# Minibinder design against a DinB-like domain-containing protein

The target is a DinB-like domain-containing protein from Chloroflexota.

Target sequence: MRERRMVREIAPDPGGHRYLIKALAEAGNELAEELCAFPYRAVDMRDDDGWSARLIAAHVLAYEEMVVEYVRQILTRRNPELPVIDTEAVLDDPEACREDVEHMVWRFERLRHRLRYTLWELEERDWDRTGRHPYRGPLSIAQLVRELHLHDLENLWRARRLRERVTMRRGGPPRAEGRR

Starting binder sequence: MRKLFKILRFLYRKVISAHDSGTPDYDDYEFFEDFVDGGFDAAREASYDSDDDDDDPDDEEAVEELLEDIEEFAEEYGDLFGIDIDELRELADD

Structure prediction before any mutation:
């Protein structure tokens, strides 16, 4: 029996993973607020790379869905073969994406909240469990979550820069020298 | 419809904020989260059915019923989640 020991004798080491979960919560909230702050008339204005607020929301949601599914498989199966999921498919047919930004953001927030609490309950060794991606090889839960956090920050930056552009274009007259 | 999503997101943010603070028991949060989830489903169905506006009275009734359910939820559980019912009514009125 392990439990004649006092709990404090073997303290869990939650520090790196717990801080990562809190960082996910903060980044997710900032991303959701940024996307929901777009004026409705501007949600389909695209940057030079083809991203609009609606497309960013769809992409962030698709990426969250992928991570949730990968984590679910890794936790319920032994080293599963992970499906290939294209989280940028929305860029191939951007006019097919018609869901409201706020609705997609809510779907993202719900997945994020459930993911955070799933991760909060993991033992430290669970973070090292893996699935096998056909092109990327082994992926651990820890790697998936760290990449998710980076993905949040990249899309937060993209959304902020885009919103600055669309907000600064209010009411400016068309420039006559805009030809060529 | 944007209004319904804004109201439901406001409620959801209150529920998750209370959950993160550890105030009620975890199972109670799942119940309240499911209430908000059902509200989003109902709001989406009301919006989808009104796409071309050919039988709009059912959609208006569904919207009013959902707003009443949201207000009853906030009156019953608002103190638990720190929901100001006047703030909720402000969101509903614009």
């Amino acid at each position: 029996m392990r439990e004649r020991r006092m709990v404090r004798e073997i303290a869990p080491d939650p520090g790196g993973h717990r801080y990562l979960i809190k960082a996910l919560a903060e980044a997710g909230n900032e991303l959701a607020e940024e996307l929901c702050a777009f004026p409705y008339r501007a949600v389909d204005m695209r940057d030079d790379d083809g991203w609009s607020a609606r497309l960013i929301a769809a992409h962030v949601l698709a990426y969250e869905e992928m991570v949730v599914e990968y984590v679910r498989q890794i936790l319920t199966r032994r080293n599963p073969e992970l499906p290939v999921i294209d989280t940028e498919a929305v860029l191939d047919d951007p006019e097919a994406c018609r869901e409201d930004v706020e609705h997609m953001v809510w779907r993202f927030e719900r997945l994020r909240h459930r993911l955070r609490y799933t991760l909060w309950e993991l033992e430290e060794r669970d973070w090292d469990r893996t699935g096998r991606h056909p092109y990327r090889g082994p992926l651990s839960i820890a790697q998936l979550v760290r990449e998710l956090h980076l993905h949040d920050l990249e899309n937060l930056w993209r959304a902020r820069r885009l919103r600055e552009r669309v907000t600064m274009r209010r009411g400016g007259p068309p420039r006559a020298e805009g030809r060529r | 419809m944007r209004k319904l999503f804004k109201i439901l997101r406001f409620l959801y943010r209150k529920v998750i904020s209370a959950h993160d603070s550890g105030t009620p028991d975890y199972d109670d949060y799942e119940f309240f989260e499911d209430f908000v989830d059902g509200g989003f489903d109902a709001a989406r169905e009301a919006s989808y059915d009104s796409d071309d506006d050919d039988d709009d009275p059912d959609d208006e009734e569904a919207v009013e019923e959902l707003l009443e359910d949201i207000e009853e939820f906030a009156e019953e559980y608002g103190d638990l989640f720190g929901i100001d019912i006047d703030e909720l009514r402000e969101l509903a009125d614009d």

All structures and binding effects described here come from prediction, not measurement.

## 1. Binder position 6

The mutant with K to R at position 6 roughly matches the parent sequence in predicted affinity. On the binder's first helix, K6 only grazes target E102, and arginine keeps the charge but finds no lasting partner. The change is not kept.

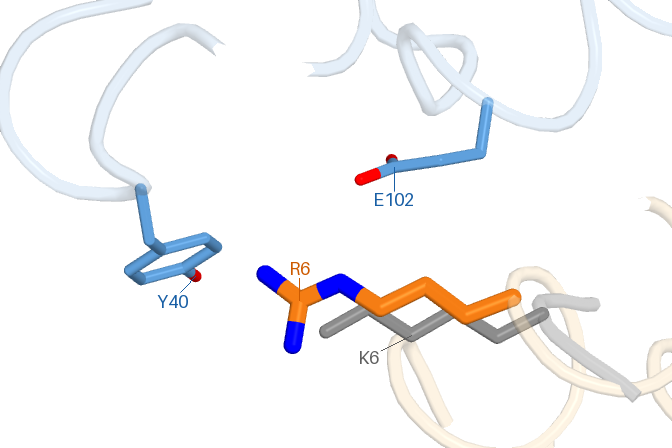
K to R at position 6 with target Y40 and E102, showing the old side chain in gray, the new in orange and target residues in blue. In every panel, a dashed line is a polar contact in that particular model; the discussion ignores those that don't recur across predictions.

## 2. Binder positions 1 and 40

With M to F at position 1 and F to Y at position 40, the predicted interaction is weakened. Binder M1, in a loop, has no stable target contact, while F40 on the second helix rests against target H103 and W106. The mutant cannot be placed reliably. An added hydroxyl may suit those rings poorly, but neither change is isolated, and both are dropped.

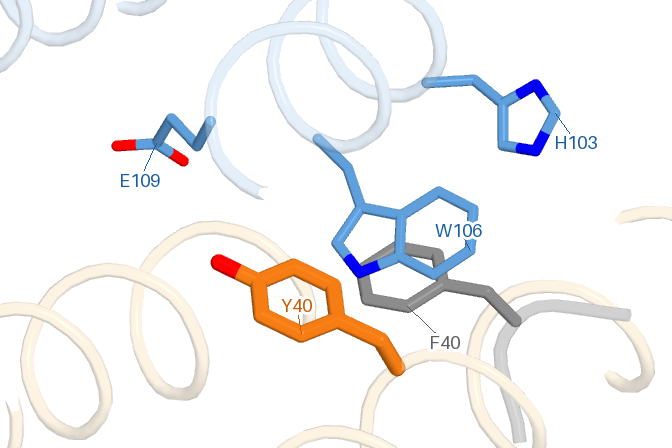
F to Y at position 40, with target H103, W106 and E109.

## 3. Binder positions 16 and 85

Changing I to L at position 16 and I to V at position 85 reduces predicted target engagement. Binder I16, on the first helix, lies against target H113, whereas I85, on the fourth, has no lasting target contact. No dependable binding mode emerges, so the cause is unresolved. The parent sequence stays.

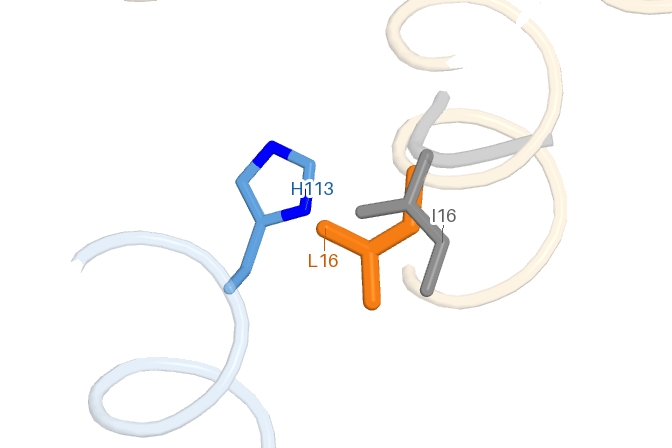
I to L at position 16, with target H113.

## 4. Binder position 9

The mutant with R to Q at position 9 has lower predicted affinity and is set aside. From the first helix, R9 lies against target C36, V105 and E109, forming a salt bridge with the last. Shorter, neutral glutamine probably cannot replace that reach and charge, though the mutant's placement is uncertain.

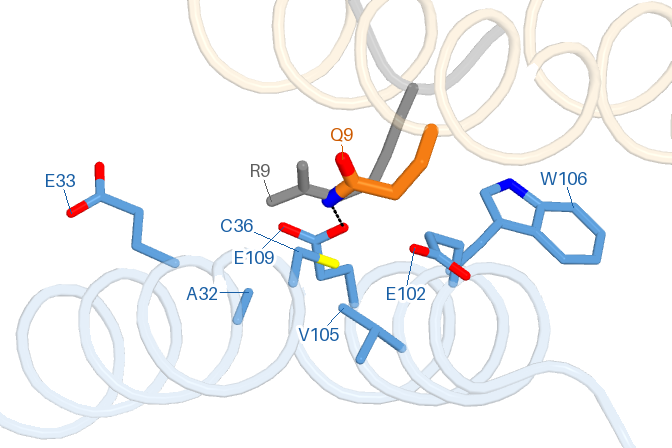
R to Q at position 9, with target residues including C36, V105 and E109.

## 5. Binder positions 40 and 51

With F to M at position 40 and D to Q at position 51, the predicted interaction is reinforced. Both sit on the second helix. Methionine retains phenylalanine's contacts with target H103 and W106, and its flexible chain may fit those rings better. Position 51 has no stable target contact either way, but removing a charge could matter indirectly, so the credit belongs to the pair. Both enter the parent sequence.

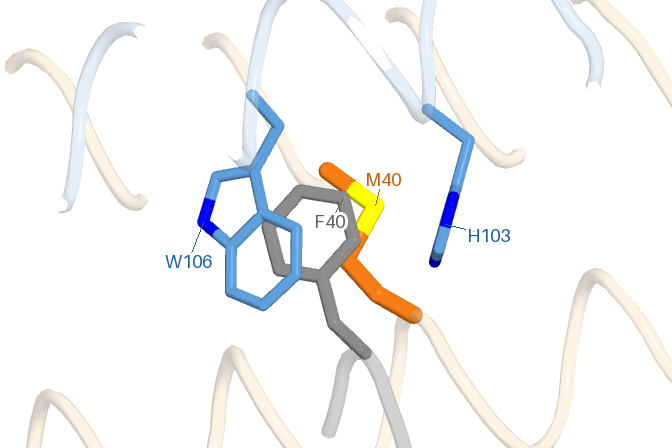
F to M at position 40, with target H103 and W106.

## 6. Binder position 48

Changing Y to R at position 48 reduces modelled engagement. Neither side chain at this second-helix site holds a target contact, yet the binder shifts on the target. Direct contacts do not explain the loss, and Y48 stays.

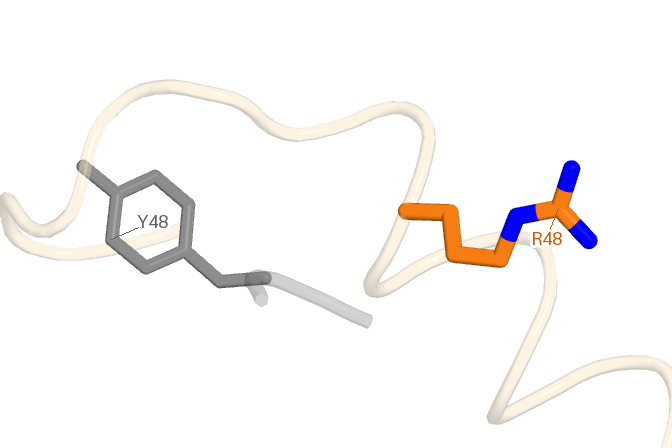
Y to R at position 48, with the old binder overlaid on the new pose and no target residue near enough to draw.

## 7. Binder position 40

The mutant with M to W at position 40 has much lower predicted affinity than the parent sequence. Binder M40 nestles against target H103 and W106, while tryptophan yields no reliable complex. Its rigid double ring is plausibly too bulky here. M40 is retained.

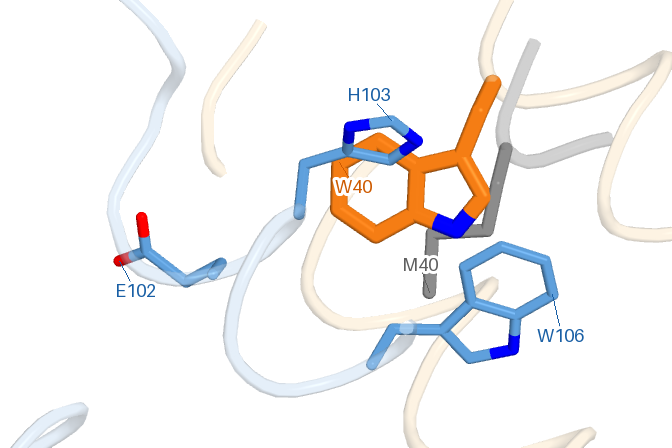
M to W at position 40, with target E102, H103 and W106.

## 8. Binder positions 20 and 33

Due to D to G at position 20 and E to V at position 33, the predicted interaction is severely undermined. Binder D20, on the first helix, forms a salt bridge with target R116 and hydrogen bonds with Y117. Binder E33, on the second, brushes target H113 and R114. The mutant has no trustworthy placement. Losing two acids beside a basic surface may be responsible, and glycine may also loosen the helix. Neither change is kept.

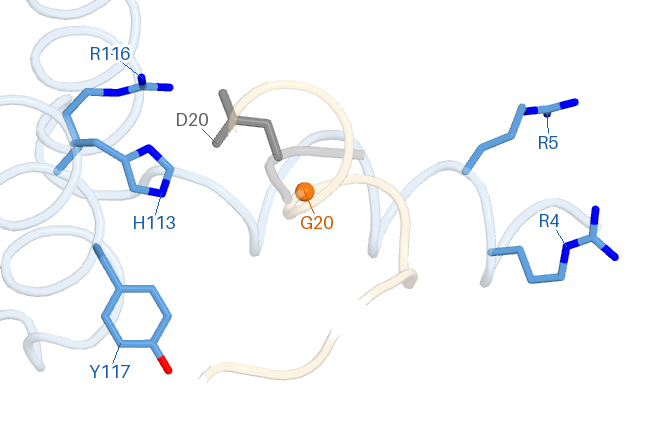
D to G at position 20, with target residues including H113, R116 and Y117.

## 9. Binder position 2

Changing R to H at position 2 greatly improves predicted engagement. On the first helix, R2 hydrogen-bonds to the backbone of target C36 and F38, leans on Y40 and E102, and forms a salt bridge with E102. Histidine keeps only the Y40 contact, but binder R9 gains a salt bridge to target E102. Removing one arginine may free that acid for the other. H2 joins the parent sequence.

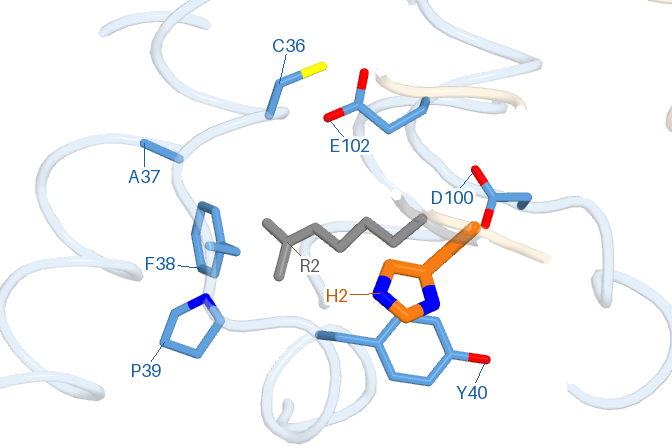
R to H at position 2, with target residues including C36, F38, Y40 and E102.

## 10. Binder position 19

The mutant with H to N at position 19 falls sharply in predicted affinity and is discarded. On the first helix, H19 both lies against and hydrogen-bonds with target H113 and Y117. Asparagine hardly reaches either, and binder V36 loses its contact with target W106. The ring appears to supply a reach and surface that a small amide lacks.

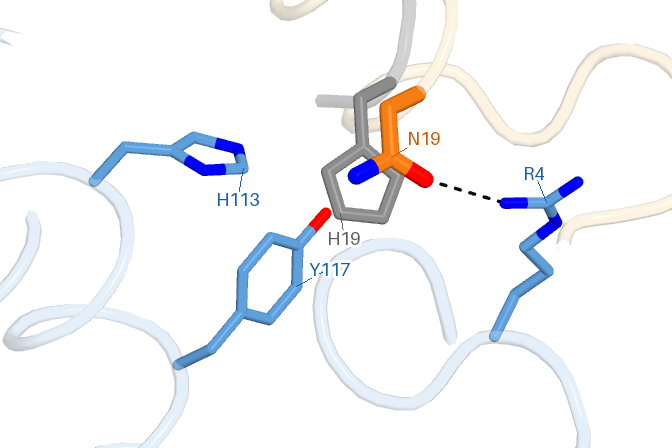
H to N at position 19, with target R4, H113 and Y117.

## 11. Binder position 44

With R to Y at position 44, the modelled interaction is greatly weakened. On the second helix, R44 touches target H103 and forms a salt bridge with E99, and tyrosine keeps only the H103 contact. The binder also shifts: its K6 leaves target E102, and its R9 loses both the E102 bridge and the V105 contact. R44 may help set the binder's orientation, and it stays.

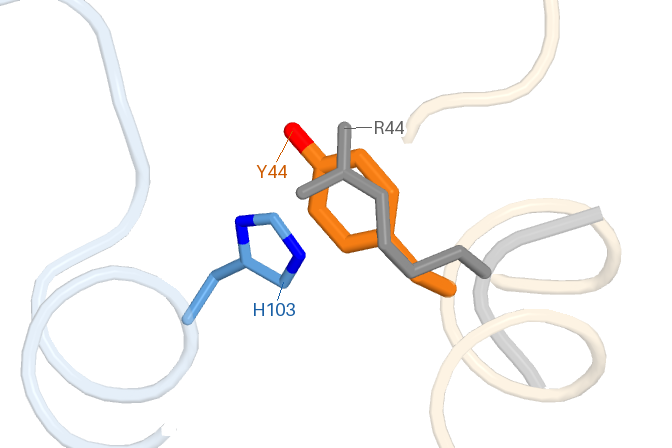
R to Y at position 44, with target H103 and the old binder overlaid on the new pose.

## 12. Binder position 20

Changing D to R at position 20 sharply reduces predicted engagement. The aspartate pairs with target R116 and hydrogen-bonds to Y117, whereas the mutant cannot be positioned with confidence. Placing a positive charge opposite R116 probably turns attraction into repulsion. D20 remains.

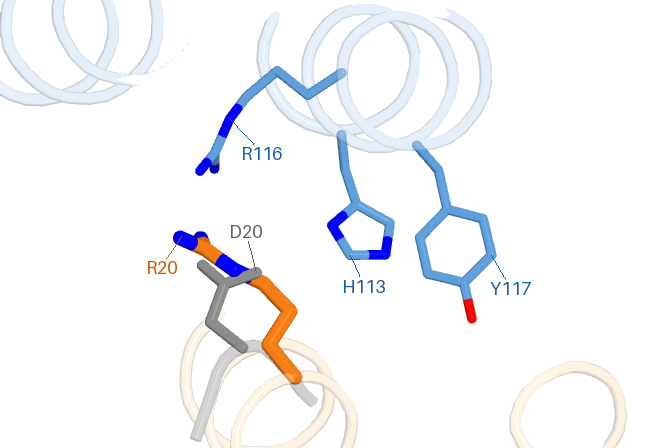
D to R at position 20, with target H113, R116 and Y117.

## 13. Binder position 37

The mutant with D to A at position 37 has higher predicted affinity and becomes the parent sequence. On the second helix, D37 contacts target W106 and forms a salt bridge with R110, while alanine touches only W106. A small, nonpolar, helix-favoring residue beside the tryptophan seems to be worth more than the lost charge pair.

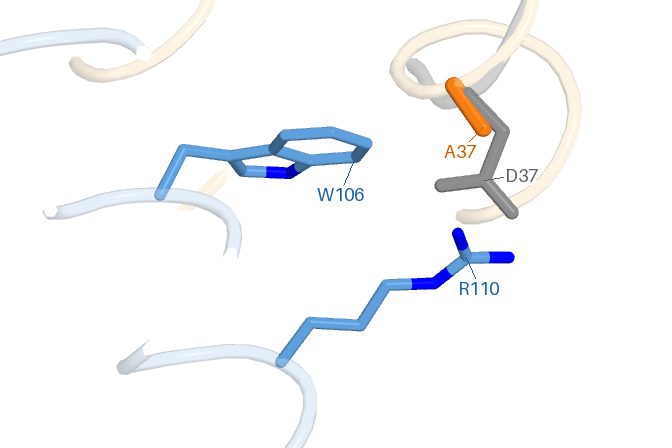
D to A at position 37, with target W106 and R110.

## 14. Binder positions 16 and 33

With I to L at position 16 and E to D at position 33, the predicted interaction is essentially undisturbed. Leucine still meets target H113, and aspartate preserves the salt bridges to target R110 and R114. Target E102 gains packing from binder F5 and R9 but loses it from H2, and binder H19 adds a backbone hydrogen bond with target Y117. Leucine is thus tolerated here, hinting that the third mutant's loss involves position 85 or its different background. Neither change is kept.

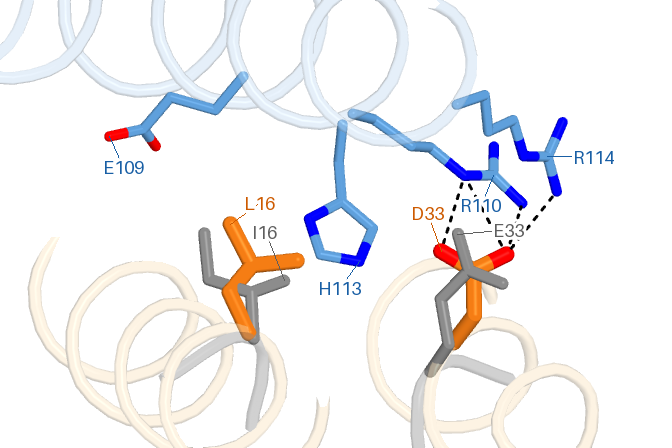
E to D at position 33 and I to L at position 16, with target E109, R110, H113 and R114.

## 15. Binder position 26

Changing Y to M at position 26 leaves predicted engagement comparable to the parent sequence. Neither residue at this second-helix site contacts the target consistently, which may explain the tolerance. Packing against target E102 again passes from binder H2 to F5 and R9. The change is not adopted.

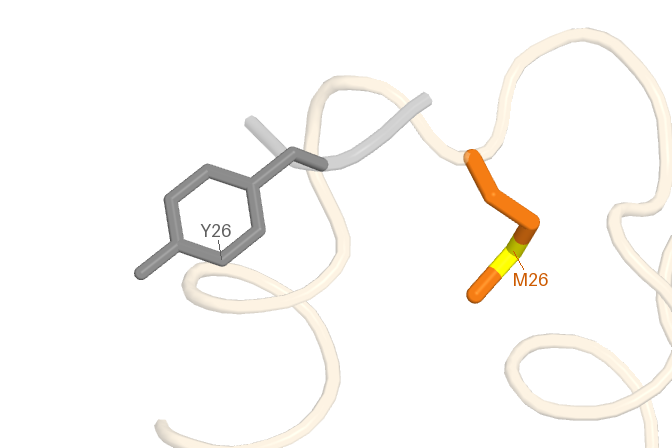
Y to M at position 26, with the old binder overlaid on the new pose and no target residue near enough to draw.

## What the predictions favor

Mutant 13 is the best design overall, with a confidently modelled interface and much better predicted binding than the start. It carries R to H at position 2, D to A at position 37, F to M at position 40 and D to Q at position 51.

Final binder sequence: MHKLFKILRFLYRKVISAHDSGTPDYDDYEFFEDFVAGGMDAAREASYDSQDDDDDPDDEEAVEELLEDIEEFAEEYGDLFGIDIDELRELADD

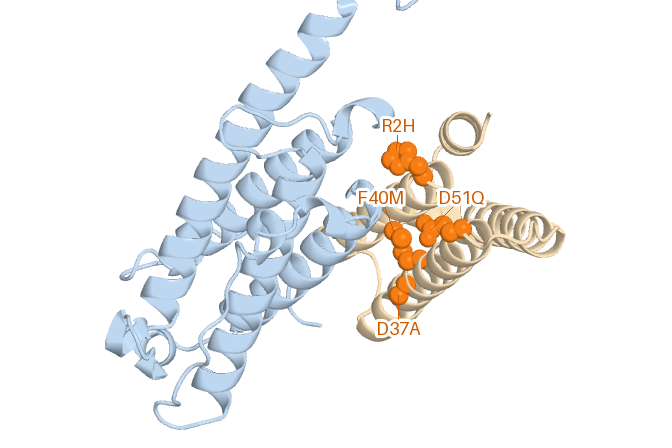
The final complex, with the target in pale blue, the binder in pale orange and side chains that differ from the start as orange spheres.

The predictions favor two helices that match the target's charges on either side of its W106. On the acidic side, binder position 9 calls for a long, positive side chain, with arginine bridging target E33, E102 and E109. Histidine is preferred to arginine at position 2, against target Y40. On the basic side, the models favor aspartate at position 20 for target R116 and histidine at position 19 for target H113 and Y117. Either acid at position 33 can serve target R110 and R114, alongside an aliphatic residue at position 16 on H113.

Around target H103 and W106, the favored combination is alanine at position 37, methionine at 40 and arginine at 44. Binder F5, Y12, R13 and V36 also line the interface, but their alternatives are untested.

The predictions argue against glutamine at position 9, asparagine at 19, charge reversal at 20, tryptophan at 40, tyrosine at 44 and arginine at 48. They also caution against preserving every salt bridge, since positions 2 and 37 each give one up as predicted binding improves.